The target is Tat pathway signal sequence domain protein, from Prevotellaceae.

Target sequence: MKRVLTMLTAAMLLAVAPLSAQNKKTETKESFGKKVSKFWKKTKKEMEDAGHELGDAIGFEDRIAREDDLVKVDGTYYMPIYKVNLYKGADADEYCEASRKKFGARYPNADIQSVVIPQADWISKTVKQNDKIKGYQQTLYCYVLARDGNDGYIYAKFVYARYKDVGGTYNPVSGMWGTWERTDVIPNATYTKLLNK

Starting nanobody, numbered sequentially along the chain: QVQLQESGGGLVQPGGSLRLSCAASGRTDNIDYMSWFRQAPGKEREFVATARWIFDSTFYADSVQGRFTVSRDNAKNTVYLQMNSLKPEDTAVYYCAIDYDDGSGRSYIYWGQGTQVTVSS

Computed backbone of the complex, before any changes:
Amino acid sequence: MKRVLTMLTAAMLLAVAPLSAQNKKTETKESFGKKVSKFWKKTKKEMEDAGHELGDAIGFEDRIAREDDLVKVDGTYYMPIYKVNLYKGADADEYCEASRKKFGARYPNADIQSVVIPQADWISKTVKQNDKIKGYQQTLYCYVLARDGNDGYIYAKFVYARYKDVGGTYNPVSGMWGTWERTDVIPNATYTKLLNK
Amino acid sequence: QVQLQESGGGLVQPGGSLRLSCAASGRTDNIDYMSWFRQAPGKEREFVATARWIFDSTFYADSVQGRFTVSRDNAKNTVYLQMNSLKPEDTAVYYCAIDYDDGSGRSYIYWGQGTQVTVSS
């Protein structure tokens, strides 16, 4: 199986062209040109073979920074605008509604345009401890895009992670169940450019 | 192939501070993310914080936001969790976990053995 490029980890980014409504950053920072010393570029082939939705959406020129799920527009990194719900599980509405509700509580005046889960299935990783397989973690991401008045968009990423021991059943990971992982504030001109990616 | 060792746990009074370390050895050339998790007795393991190797990106659980800070030292392949304003509910075994890509498109999460943090008077 190819490298998984999905943002399984809870790296929260940023940030913020403060075009419009006051955004509170979720605690993430995005560094441009900072420390890249141990970051290793993966080849196009390895990324293409992962079945990775983001790799197909953002092109390979952005992989120099190894910022999975991100596209660079005018010197700032943004999440790609995912357009299609790919997850067809019976529980899809549960995750979308939970994410929508949490978003609306924070931004009650923003007009939600879409709520999408842009992955066909849970992303699975094998969990090891002392070189022994202990269990499996699965992750699902839900994205909420909202219009923020006439000034731009607010774009949020929510994570749902679950874990099972070998032979067990999946249970939610506390602290990673409907957790607000990232918010981007997207000016109108930037949004137009992101749509063409 | 990756070994993780946590250290720096101990007994501390409420309001005190501790600094945990997680040293990585073995195949450390493809580490993208490091996370801290914790597990209190009788509870499931829960997420605490994550750091990204490349872009000083960090993410914290709501329960620790503003009190805990994750940082790293690339020369030592070590990440740190600075825990301030500790509360009794922070008592747990703390685990380091890394997201490792083996170069063939497979991704793994490796867990350390844990270090005990006890917050009690």

Every structure here, and every verdict on whether a change helps binding, is computed rather than measured.

## Candidate 1: position 101

The binder's D101, in CDR3, only grazes target R3 and V4. What is the net effect of changing D to V at position 101?

Prediction: a net loss in binding. The variant cannot be placed reliably on the target. An acid may suit the neighbourhood of R3 better than a hydrophobic group does, though so faint a contact is thin evidence. The starting design remains the running best.

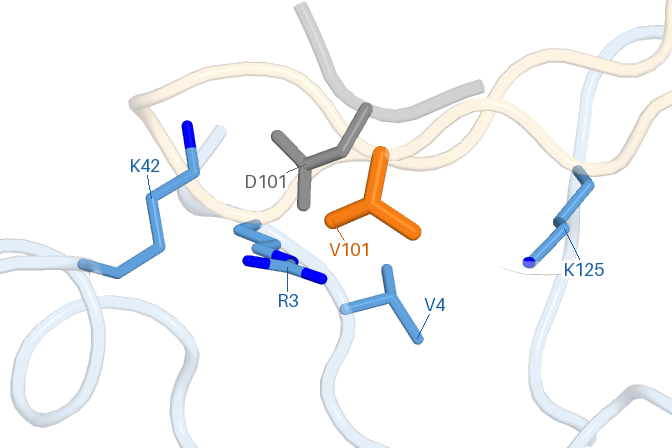
D to V at position 101, overlaid on the earlier pose, with the old side chain gray, the new one orange and target residues, including R3 and V4, blue. Each close-up shows one of several predicted models, with close polar atoms joined by dashes; the discussion ignores those that don't recur across predictions.

## Candidate 2: position 57

In CDR2, S57 brushes target A11. Does S to I at position 57 do anything to binding at all?

Prediction: yes, it weakens it. No dependable pose emerges, and serine stays. The loop may prefer a small polar residue here, but the contacts do not explain the loss.

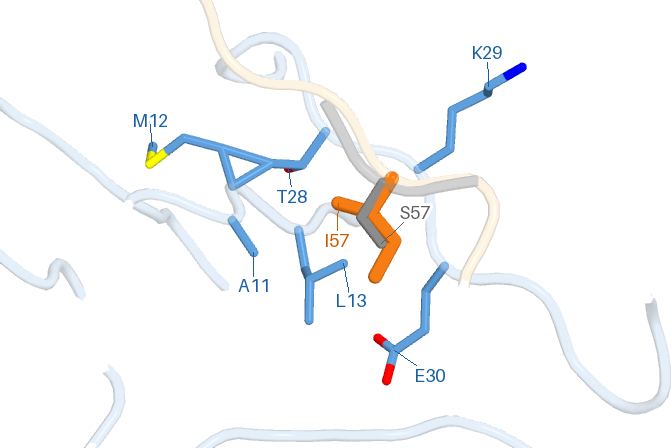
S to I at position 57, overlaid near target A11, M12 and L13.

## Candidate 3: position 99

D99 in CDR3 rests against target K125 and forms a salt bridge with it. Is binding preserved after D to Y at position 99?

Prediction: no, it is reduced. The modelled complex becomes uncertain, plausibly because a bulky, neutral tyrosine cannot supply the charge that pairs with the lysine. D99 is kept.

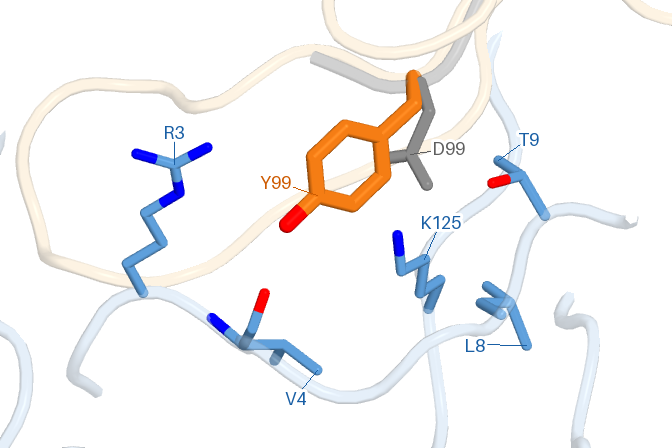
D to Y at position 99, overlaid near target K125, L8 and T9.

## Candidate 4: position 58

T58 in CDR2 makes only glancing contact with target M12. A quick check on T to I at position 58: gain, loss or wash?

Prediction: gain, and this becomes the running best. The binder adopts a different pose, yet I58 has no consistent partner on the target. Replacing threonine's hydroxyl with a nonpolar group may act indirectly, through the shape of CDR2; no direct contact explains the gain.

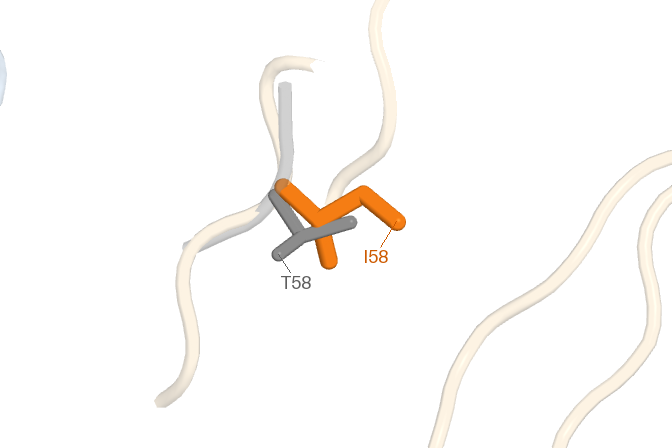
T to I at position 58, with no target residue close enough to draw.

## Candidate 5: positions 55, 100 and 108

In the new pose, F55 in CDR2 leans on target A50. In CDR3, Y100 has no lasting contact, while Y108 lies against target T126 and K128. Is binding enhanced by F to G at position 55, Y to D at position 100 and Y to E at position 108?

Prediction: no, it is greatly diminished. The candidate has no credible pose and is dropped. Removing three aromatic rings may cost packing and loop stability, but no single change can be blamed.

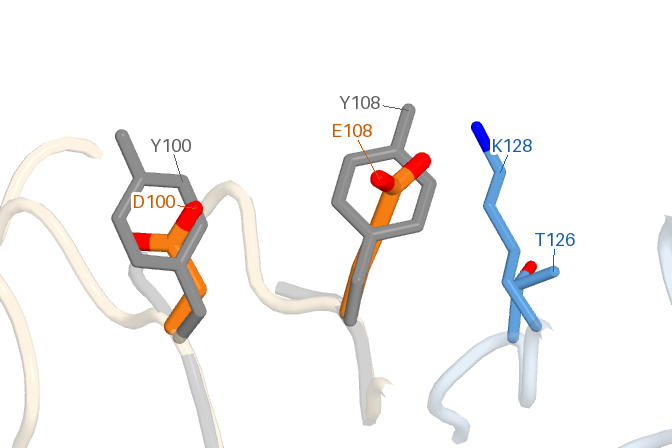
Y to E at position 108 and Y to D at position 100, overlaid with target T126 and K128.

## Candidate 6: positions 30, 33 and 52

In CDR1, N30 has no regular partner and Y33 skims target E67 and D68. R52 in CDR2 forms a salt bridge with that same D68. Good or bad for binding: N to L at position 30, Y to F at position 33 and R to T at position 52?

Prediction: very bad. The binder's placement is unresolved, and the running best stands. Losing a positive charge beside an acidic stretch of target helix is a reasonable suspect, though the CDR1 changes may contribute.

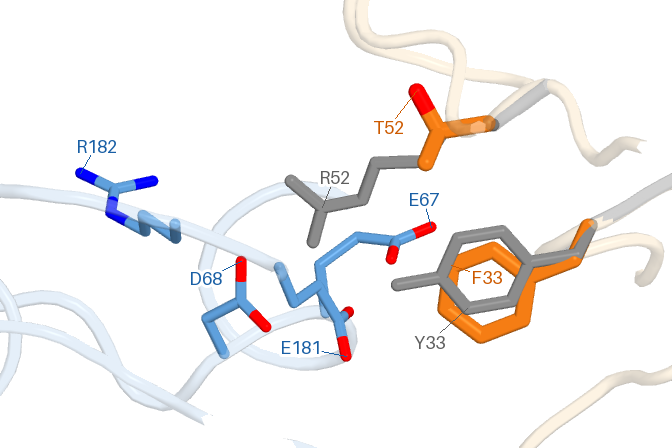
Y to F at position 33 and R to T at position 52, overlaid near target E67 and D68.

## Candidate 7: positions 53, 55 and 108

The binder's W53 holds no persistent contact, its F55 meets target A50, and its Y108 meets target T126 and K128. What is the net effect of W to R at position 53, F to G at position 55 and Y to E at position 108?

Prediction: a large net loss in binding. There is no trustworthy pose, and nothing is kept. The last two changes also appear in candidate 5, which casts suspicion on them without separating their effects.

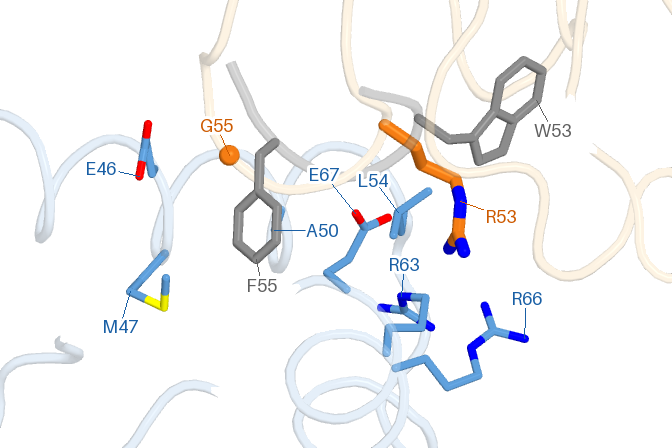
F to G at position 55 and W to R at position 53, overlaid near target A50, L54 and R63.

## Candidate 8: positions 52 and 56

In CDR2, R52 pairs with target D68, and D56 lightly touches target D49. Do R to S at position 52 and D to S at position 56 affect binding at all?

Prediction: yes, they weaken it sharply. The candidate lacks a reliable pose and is set aside. Serine cannot replace arginine's salt bridge, which may matter, but again position 52 does not change alone.

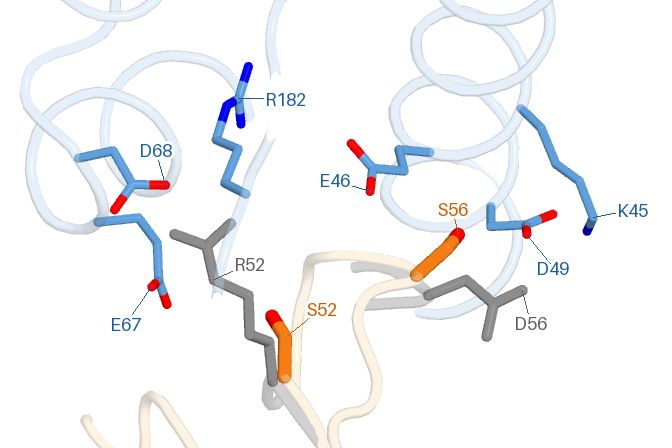
D to S at position 56 and R to S at position 52, overlaid near target D49 and D68.

## Candidate 9: positions 52, 54 and 107

Alongside the bridge from binder R52 to target D68, binder I54 sits against target L54, and binder S107 grazes target K125 and T126. Does binding survive R to F at position 52, I to V at position 54 and S to A at position 107?

Prediction: no, it is much reduced. No convincing complex forms in the model, so the running best holds. The missing charge, a smaller hydrophobic side chain at 54 and the lost hydroxyl could each play a part.

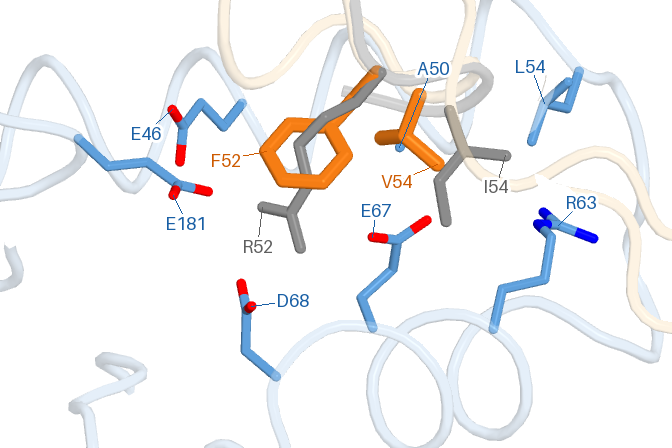
R to F at position 52 and I to V at position 54, overlaid near target D68 and L54.

## Candidate 10: positions 53, 105 and 108

Neither W53 nor G105 of the binder has a stable contact, while its Y108 rests on target T126 and K128. Gain, loss or wash for W to R at position 53, G to D at position 105 and Y to E at position 108?

Prediction: gain, and all three enter the running best. The pose shifts, and E108 keeps its packing against target K128 while adding a salt bridge. R53 meets target I64, though close to the like charge of target R63, and D105 finds no steady partner. Elsewhere, binder F55 reaches target L70, binder N74 meets target E53, and binder D101 comes near the like-charged target E67.

The new salt bridge is an attractive explanation, but it is not isolated. Candidate 7 shares the changes at 53 and 108, so keeping F55, adding D105 or both apparently make the difference.

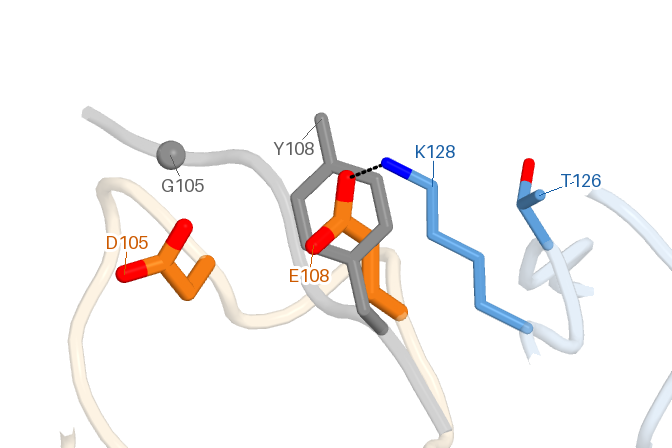
Y to E at position 108 and G to D at position 105, with target T126 and K128.

## Candidate 11: positions 52, 55 and 99

Binder F55 now nestles among target M47, I64, L70 and Y77, with a backbone hydrogen bond to target R182. Binder R52 and D99 form salt bridges with target D68 and K125, respectively. Is binding enhanced by R to W at position 52, F to N at position 55 and D to I at position 99?

Prediction: no, it falls steeply. The candidate cannot be positioned with confidence and is discarded. Giving up charge pairs while putting a polar amide into a hydrophobic patch probably removes too much at once.

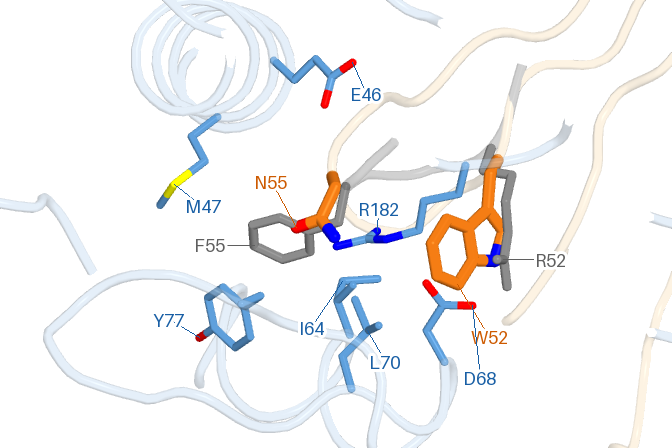
R to W at position 52 and F to N at position 55, overlaid near target D68, I64 and L70.

## Candidate 12: position 55

Binder F55 still occupies the patch formed by target M47, I64, L70 and Y77. Good or bad for binding: F to G at position 55 alone?

Prediction: very bad, and the running best is unchanged. No clear pose remains. In this setting the ring seems to matter, since glycine offers no side chain to pack and may loosen the loop.

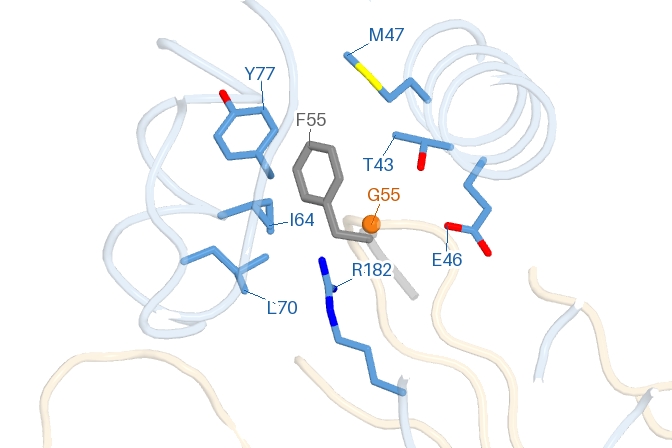
F to G at position 55, overlaid near target M47, I64, L70 and Y77.

## Candidate 13: position 100

Binder Y100 has no sustained contact with the target. What is the net effect of Y to D at position 100 alone?

Prediction: a large net loss in binding. The pose becomes uncertain, and the candidate is dropped. Target contacts do not explain this; perhaps the tyrosine supports the shape CDR3 takes in this pose.

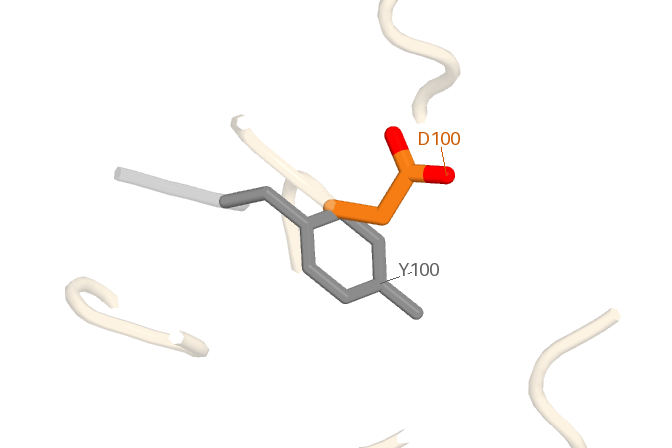
Y to D at position 100, overlaid on the earlier pose, with no target residue near enough to show.

## Candidate 14: positions 55 and 100

In the running best, F55 lies in the target's hydrophobic patch and Y100 has no fixed partner. Do F to G at position 55 and Y to D at position 100 together do anything to binding?

Prediction: yes, they strengthen it, and both join the running best. The pose shifts, leaving G55 just brushing target S20 and D100 without a consistent contact. Binder R52 loses its salt bridge to target D68, and binder N74 its hydrogen bond to target E53, while binder R53 is no longer close to target R63.

Relief of that repulsion may help, but the contacts do not really explain why two separately harmful changes work together. Context matters too: candidate 5 carries the same pair without R53 and D105, and fares badly.

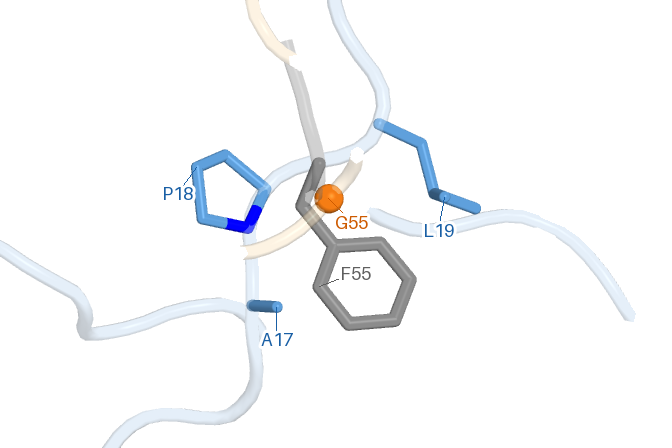
F to G at position 55, with target A17, P18 and L19.

## Candidate 15: positions 56 and 57

In CDR2, D56 now skims target S20, and S57 has no lasting contact. Is binding preserved with D to T at position 56 and S to T at position 57?

Prediction: no, it is greatly reduced. No reliable pose is found, and neither change is kept. Adjacent beta-branched residues might strain the loop, though the sparse contacts leave the cause open.

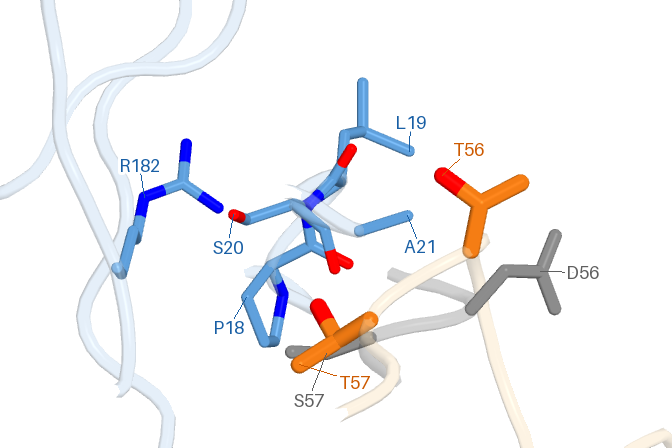
S to T at position 57 and D to T at position 56, overlaid near target S20 and R182.

## Candidate 16: positions 109 and 110

I109 in CDR3 fits against target K125, V127 and Q137, and its backbone hydrogen bonds to the backbone of target T126 and K128. Binder Y110 lies along target K128. Gain, loss or wash for I to V at position 109 and Y to D at position 110?

Prediction: a heavy loss. The candidate has no dependable pose and is rejected. Both side chains shrink, and aspartate is a poor strand former, so packing and backbone pairing may suffer together.

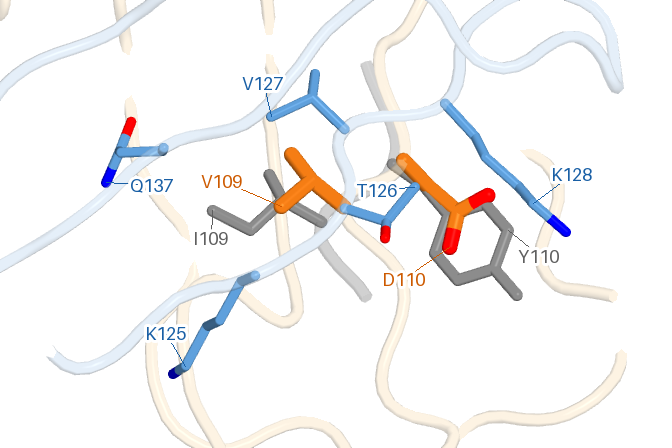
I to V at position 109 and Y to D at position 110, overlaid near target K125, V127, K128 and Q137.

## What the predictions favor

The overall best is candidate 14: QVQLQESGGGLVQPGGSLRLSCAASGRTDNIDYMSWFRQAPGKEREFVATARRIGDSIFYADSVQGRFTVSRDNAKNTVYLQMNSLKPEDTAVYYCAIDDDDGSDRSEIYWGQGTQVTVSS

It carries R53, G55, I58, D100, D105 and E108. Its predicted binding is far better than the starting design's, and its modelled interface is moderately confident.

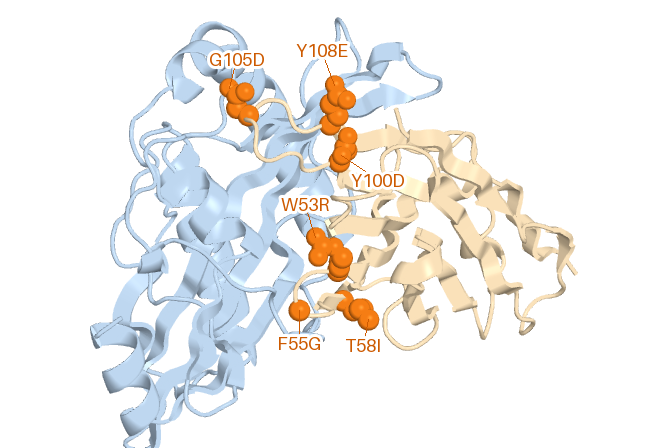
The whole final complex, with the target pale blue, the binder pale orange and side chains that differ from the start as orange spheres.

The predictions favor a binder that pairs its backbone with the target strand from K125 to Q129, here through S107, I109 and W111. They favor substantial hydrophobic or aromatic side chains at binder positions 109 to 111, and acids at 99 and 108 to meet target K125 and K128. Framework contacts persist from start to finish, though no change tests them: binder F37 and F47 against target M176, and binder Q113 hydrogen bonded to target N130.

CDR2 depends more on the pose. Arginine appears preferable at binder position 52, where it ends up hydrogen bonded to the backbone of target E67, although it is never replaced alone. Binder I54 and F59 add packing against target D68 and E181, respectively, and isoleucine at 58 seems to help indirectly.

The predictions argue against removing the acid at 99, trimming 109 and 110 together, or putting the tested beta-branched residues at 57 and 101. They favor G55 and D100 only as a pair, in the background that includes R53 and D105, and they warn against assuming that a residue with little target contact is free to change.